Client: The target is a DUF6318 domain-containing protein from Micrococcaceae: MPKLAKEHNEEGAIAFVKYYFDVMNYSLETYSVDDLIAITNRTCRICGDNFIDPIQSHAKKKYWQVDGEYRTNVYGVKLTSDDEALVEFGTRTDEVAVYSAPALEVANSPARKKEALGIATLQWDKAWMMSQVDFSK

The starting binder is a nanobody, numbered sequentially along its chain: EVQLVESGGGLVQAGESLRLSCAASGSDSEIGSVGWYRQPPGKQREGVAAIMRLGMEYYAESVKGRFAISKANAKNTVYLQMNSLRPEDTAVYYCKVIIGEKLYWGQGTQVTVSS

Computed backbone of the complex, before any changes:
Amino acid sequence: MPKLAKEHNEEGAIAFVKYYFDVMNYSLETYSVDDLIAITNRTCRICGDNFIDPIQSHAKKKYWQVDGEYRTNVYGVKLTSDDEALVEFGTRTDEVAVYSAPALEVANSPARKKEALGIATLQWDKAWMMSQVDFSK
Amino acid sequence: EVQLVESGGGLVQAGESLRLSCAASGSDSEIGSVGWYRQPPGKQREGVAAIMRLGMEYYAESVKGRFAISKANAKNTVYLQMNSLRPEDTAVYYCKVIIGEKLYWGQGTQVTVSS
């Protein structure tokens, strides 16, 4: 985790959200969700349903994916209390292909050209944790 | 190089109004979220108002109903309308903006409210 992402302030919150998606990309490449789980609060249903569980499902099936990286920009930050921050972000996702064997593609999703906008809720308990993610339509 | 120009401060009587402006220049990126902060004499800097890029507004309890934050995106400028001013609103007021994923602070503008 970058030093800046460890700071208990708005700059740290910005850096943490960037880091969260870097860890996501690492988990997509390695199929190890341990680091992602370590920075995710159990209150984040979307983190579980949309990020962690699909990676674990592919690992169990011995599937792997090619590309599909998240590219993330931060547009806003607000400390709503000493221990809570809201971070406005946008993500784009590269095209992704899922394989069960060399040259055997079992799934594909096209690149998301238009940026998806979301709000991350972060909680501070000795470190920032992703507590909730909400995407706007 | 990003520059923030704050204006609109000054000396006013209790009950009067001021409008603070914070104009950003020197970047191709749009202003993201914006906050106004103040530091009263001999006290810590405190948050006053914020507007998120998606439009959500936040206010300190001491200013709710009296202060209004707004954005003019075409001018890359943020405003703080301060109505019904009280002597306890006397402070140096700072804007803070996010541009290009970095936070920038203005130099501050003095607001003095006499009784």

What does the site look like?

Consultant: The structures and outcomes here are all computational predictions, with no assay behind them. The target presents Glu10, Glu11, Ile14 and Lys18 on a helix, beside strand residues including Asn73 to Lys78, Thr80, Leu86, Glu88 and Ile119. The binder's CDR1 Ser33 hydrogen-bonds to the backbone of target Tyr75 and Val77. CDR2 lies on the strands, while CDR3 spans strand and helix, with salt bridges from binder Lys96 to target Glu10 and binder Glu101 to target Lys18.

Client: Each step mutates the best binder so far, the parent. Does p.Met52Leu raise predicted binding?

Consultant: It doesn't; it lowers it. In CDR2, Met52 lies across target Gly76, Val77, Lys78 and Glu88. Leucine keeps only Glu88, although binder Tyr58 picks up target Thr80. The shorter, branched side chain probably cannot follow the strand as flexible methionine does.

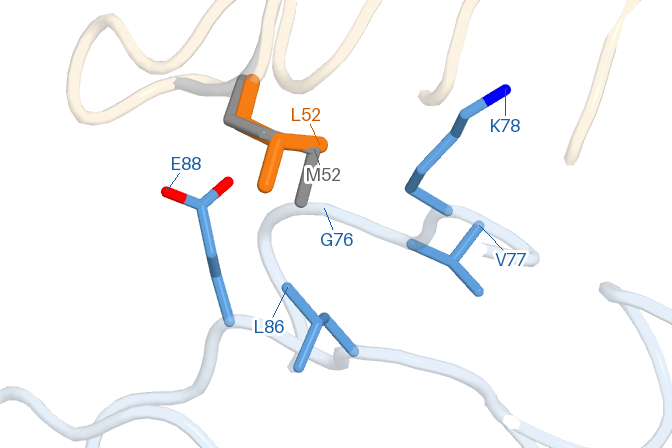
The p.Met52Leu site near target Gly76, Val77, Lys78 and Glu88, with the old side chain gray, the new one orange and target residues blue. Each close-up shows one of several predicted models, with close polar atoms joined by dashes; the text follows the consensus of the predictions, so the two can differ.

Client: Is p.Leu103Asn predicted to be enhancing, neutral or detrimental?

Consultant: Strongly detrimental. Leu103 in CDR3 rests against target Glu10, Glu11 and Ile14. With asparagine, no reliable bound arrangement emerges. Losing leucine's nonpolar surface without a compensating interaction may contribute, but there are no new contacts to judge by.

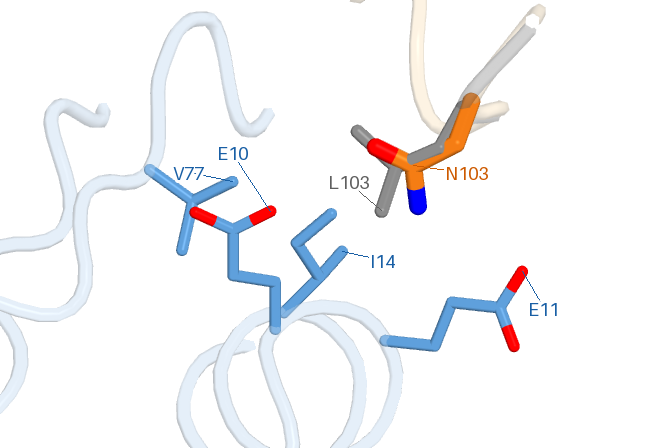
The p.Leu103Asn variant laid onto the parent's pose, beside target Glu10, Glu11, Ile14 and Val77.

Client: Which is expected to bind more tightly, p.Arg53Ile + p.Leu54Ile or the parent?

Consultant: The parent. Both CDR2 positions keep their backbone hydrogen bonds to target Glu88. Ile53 touches target Tyr75, as arginine does, and adds Glu88. Ile54 retains target Ile119 but stops packing against Glu88, and binder Met52 loses target Gly76. Adjacent beta-branched residues may strain the loop, though neither can be blamed individually.

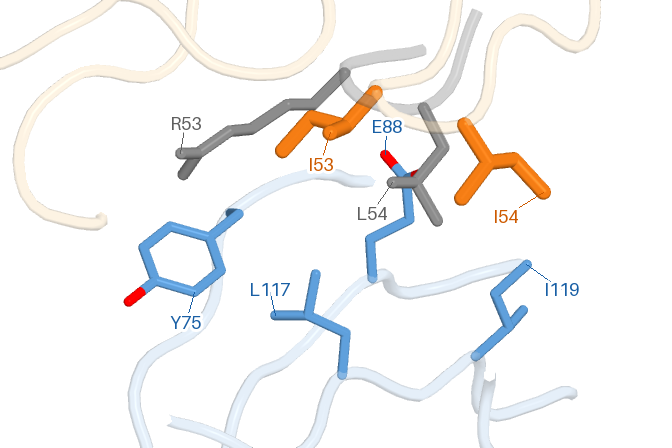
The p.Arg53Ile + p.Leu54Ile sites with target Tyr75, Glu88, Leu117 and Ile119.

Client: Does p.Ile98Tyr improve modelled binding?

Consultant: No, it lowers it sharply. Ile98 in CDR3 sits between target Ile14 on the helix and Tyr75 and Gly76 on the strand. The tyrosine variant has no dependable placement on the target, perhaps because that space is too tight for an aromatic ring.

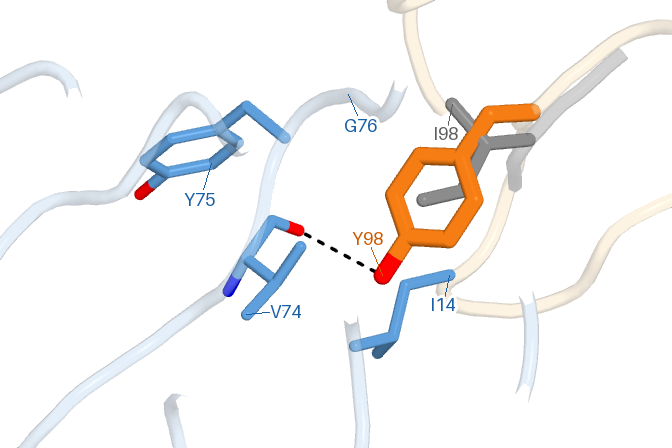
The p.Ile98Tyr site among target Ile14, Val74, Tyr75 and Gly76.

Client: How would you classify the predicted effect of p.Arg53Glu + p.Glu101Val?

Consultant: Severely detrimental, leaving the binding mode uncertain. In the parent, CDR3 Glu101 pairs with target Lys18, hydrogen-bonds to the Val74 backbone and touches Asn73. Valine can supply neither the charge nor that side-chain bond. Meanwhile, glutamate at binder position 53 would put a negative charge near target Glu88. Either mutation, or both, could be responsible.

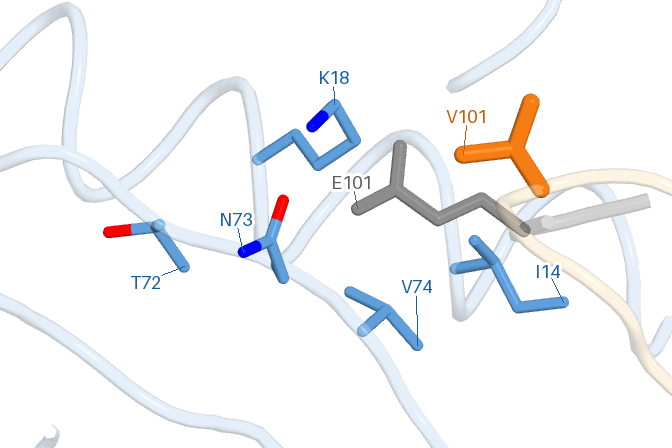
The p.Glu101Val site near target Lys18, Asn73 and Val74.

Client: Between p.Arg53Gln + p.Tyr58Phe and the parent, which has the tighter predicted binding?

Consultant: The variant, which becomes the parent. Gln53 preserves arginine's contact with target Tyr75 and the backbone bond to Glu88. Also in CDR2, Phe58 keeps tyrosine's contact with target Lys78 and adds Thr80. Binder Met56 gains target Leu86, while binder Met52 loses Gly76. Dropping the hydroxyl may let the ring settle against the nonpolar parts of lysine and threonine, but the two mutations share the credit.

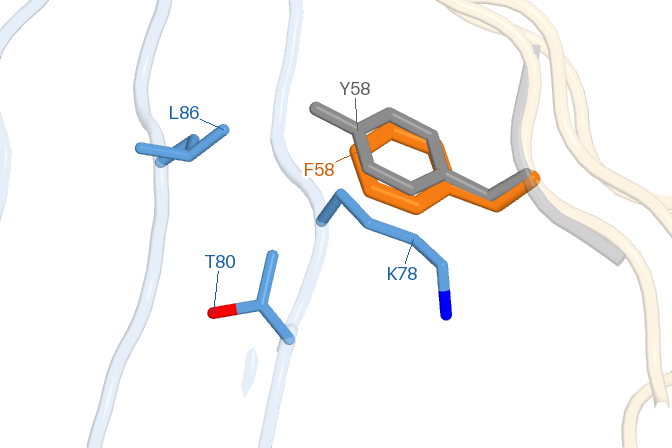
The p.Tyr58Phe site with target Lys78, Thr80 and Leu86.

Client: Is p.Ile98Leu expected to raise binding?

Consultant: It is, and it carries forward. In this parent, Ile98 touches target Ile14, Val74, Tyr75 and Gly76; leucine gives up Ile14 and keeps the strand. Binder Met52 regains target Gly76 and binder Leu103 reaches Val77, while binder Met56 leaves Leu86. Moving the branch farther from the backbone plausibly improves the fit without adding bulk.

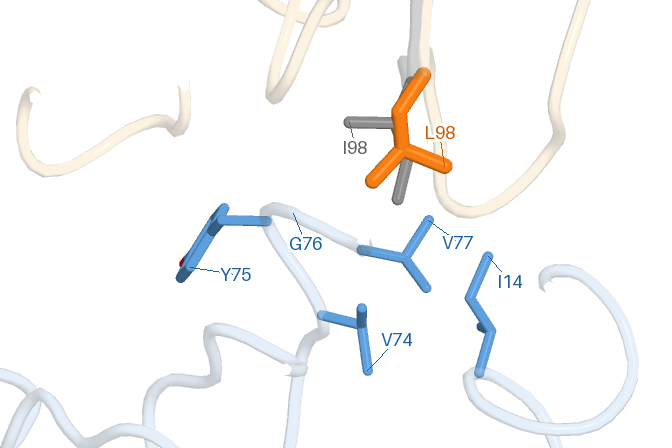
The p.Ile98Leu site with target Ile14, Val74, Tyr75 and Gly76.

Client: What is the modelled effect of p.Gln53Tyr on affinity?

Consultant: Enhancing, so this is the new parent. Like glutamine, Tyr53 lies against target Tyr75 and bonds to Glu88 through its backbone. Binder Met52 loses target Gly76 again. With no new partner, the contacts alone don't explain the gain, though an aromatic ring may offer Tyr75 a broader surface.

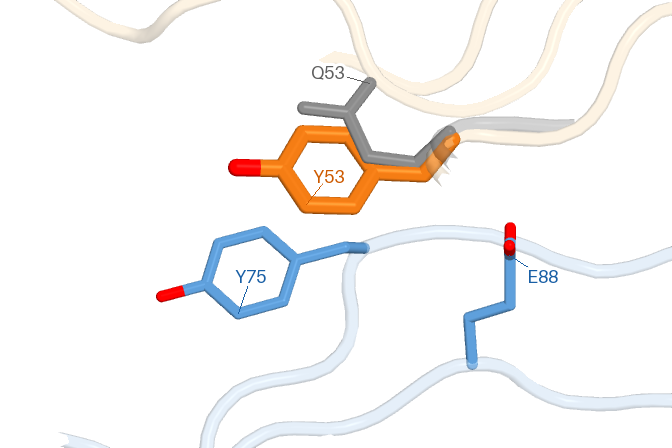
The p.Gln53Tyr site beside target Tyr75 and Glu88.

Client: Compare p.Leu103His with the parent. Which is predicted to hold the target more tightly?

Consultant: Neither; they look equivalent, so the parent stays. Leu103 touches target Glu10, Glu11, Ile14 and Val77. Histidine keeps Glu10 and hydrogen-bonds to Glu11, while binder Leu98 trades target Val74 for Ile14. The polar bond may offset the lost nonpolar packing.

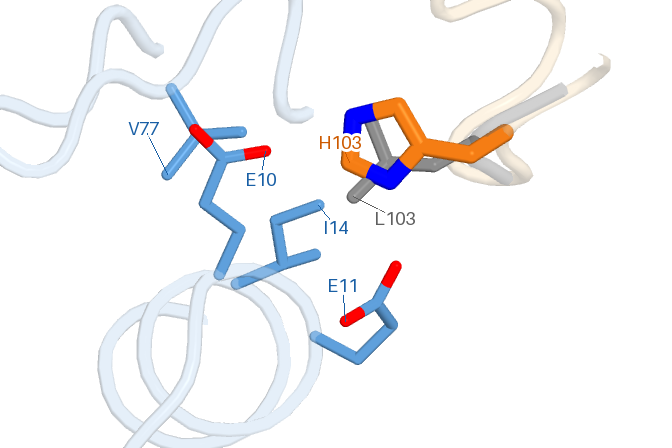
The p.Leu103His site with target Glu10, Glu11, Ile14 and Val77.

Client: Does p.Leu103Asp strengthen computed binding?

Consultant: No, it weakens it. Leucine's packing gives way to a carboxylate close to target Glu10 and Glu11, and binder Leu98 loses target Val74. Repulsion between like charges is a likely cost. The contacts don't explain why uncharged asparagine fares worse still, albeit in an earlier parent.

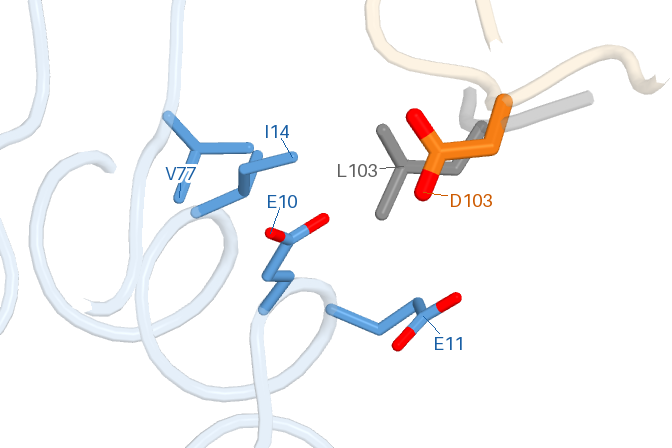
The p.Leu103Asp site with target Glu10, Glu11, Ile14 and Val77.

Client: And p.Leu103Trp: enhancing, neutral or detrimental?

Consultant: Detrimental, by prediction. Tryptophan retains target Glu10, Glu11 and Val77 but loses Ile14. Binder Leu98 switches from target Val74 to Ile14, and binder Met52 and Met56 both reach target Leu86. The large ring may shift the binder into a poorer fit despite those additions, and it lacks histidine's hydrogen bond.

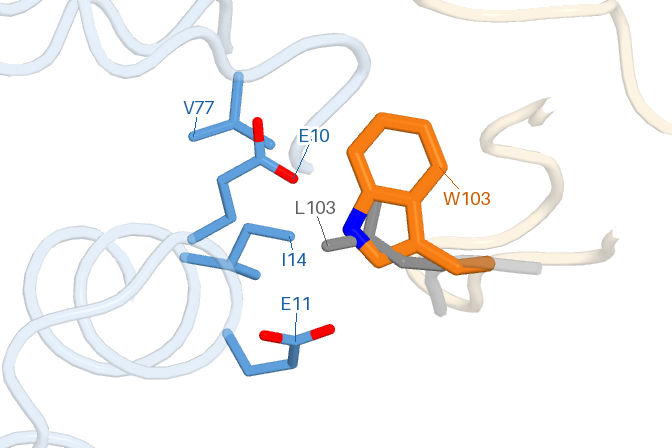
The p.Leu103Trp site with target Glu10, Glu11, Ile14 and Val77.

Client: Which do the predictions prefer, p.Leu98Gly or the parent?

Consultant: The parent, by a wide margin. Glycine keeps none of leucine's hold on target Val74, Tyr75 and Gly76. Binder Glu101 also loses its packing and hydrogen bond with Val74, while gaining target Ile14. Leu98 therefore seems both to fill a space and to steady the neighboring loop.

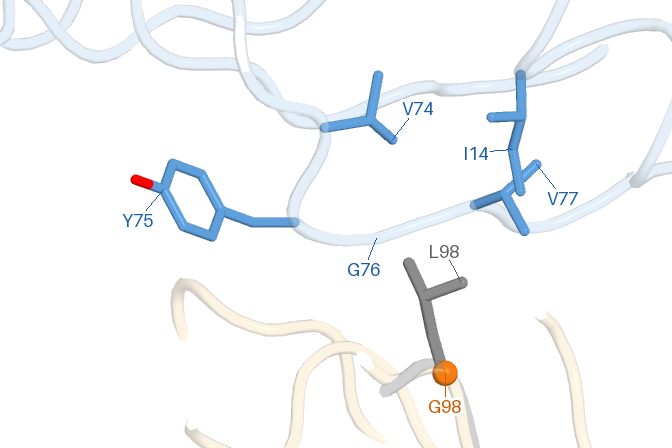
The p.Leu98Gly site with target Ile14, Val74, Tyr75 and Gly76.

Client: Does p.Gly100Ala raise predicted binding?

Consultant: It doesn't; binding is flat, and glycine stays. Neither residue at this CDR3 position makes a lasting contact with the target, so the extra methyl group apparently has nothing to grip or obstruct.

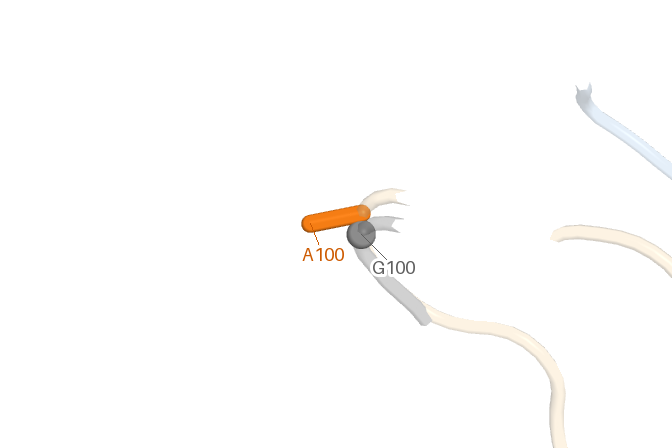
The p.Gly100Ala site, with no target residue close enough to draw.

Client: How does p.Leu54Ser affect expected affinity?

Consultant: It is neutral, and the parent is kept. Leu54 leans on target Glu88 and Ile119. Serine gives up that packing but keeps the backbone bond to Glu88 and adds another hydrogen bond to it. The exchange appears roughly even.

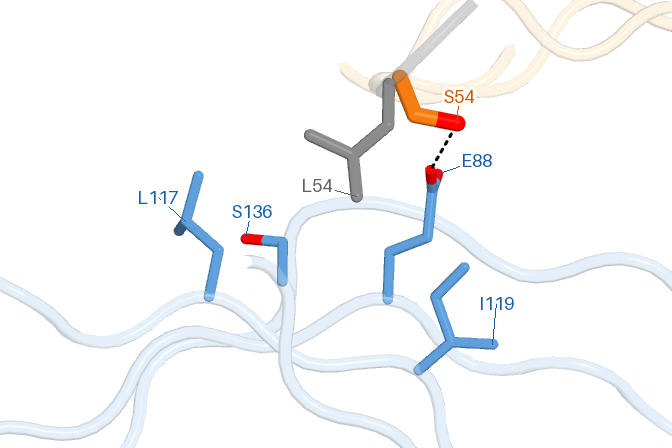
The p.Leu54Ser site near target Glu88, Leu117 and Ile119.

Client: Set p.Lys96Asn + p.Leu103Trp against the parent. Which binds better in the predictions?

Consultant: The parent, by far. The variant finds no convincing position on the target. Asparagine cannot reproduce the salt bridge from binder Lys96 to target Glu10, and tryptophan replaces the leucine resting on the same helix. Tryptophan alone costs less, which suggests Lys96 matters, though its mutation is only seen in this combination.

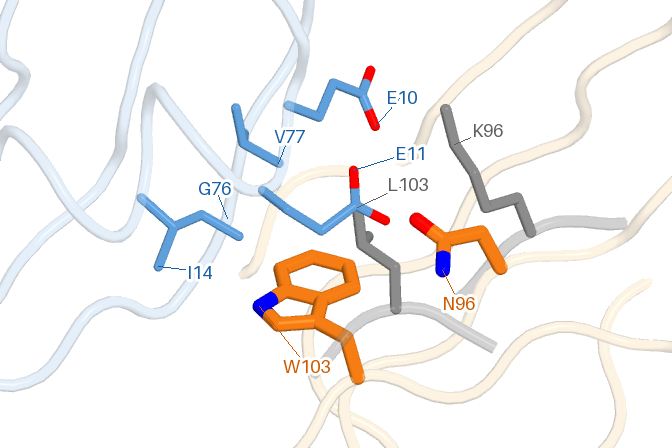
The p.Lys96Asn + p.Leu103Trp sites near target Glu10, Glu11, Ile14 and Val77.

Client: Which design comes out best overall?

Consultant: The one carrying p.Arg53Tyr + p.Tyr58Phe + p.Ile98Leu. Its predicted binding is far better than the starting nanobody's, and its interface is modelled with confidence.

Its sequence is: EVQLVESGGGLVQAGESLRLSCAASGSDSEIGSVGWYRQPPGKQREGVAAIMYLGMEFYAESVKGRFAISKANAKNTVYLQMNSLRPEDTAVYYCKVLIGEKLYWGQGTQVTVSS

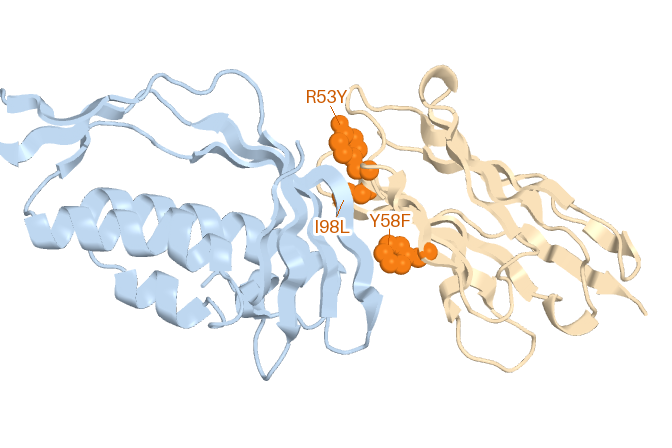
The final complex, with the target pale blue, the binder pale orange and the side chains that differ from the start as orange spheres.

Client: What does this target want from a binder?

Consultant: The predictions favor close packing along the target strand from Val74 to Thr80. On the binder, that means a medium aliphatic residue at 98, preferably leucine, flexible methionine at 52 and tyrosine at 53 against target Tyr75. Phe58 fits against target Lys78 and Thr80, though its own benefit is not isolated.

The favored design also keeps binder Ser33's bonds to the strand, the backbone bonds from binder 53 and 54 to target Glu88, and the salt bridges from binder Lys96 and Glu101 to the helix. Evidence for those bridges comes only from paired mutations. Binder position 103 accepts leucine or histidine, 54 leucine or serine, and 100 glycine or alanine.

The predictions argue against tyrosine or glycine at binder position 98, leucine at 52, and asparagine, aspartate or tryptophan at 103, and they suggest caution about removing either charge that faces the target helix.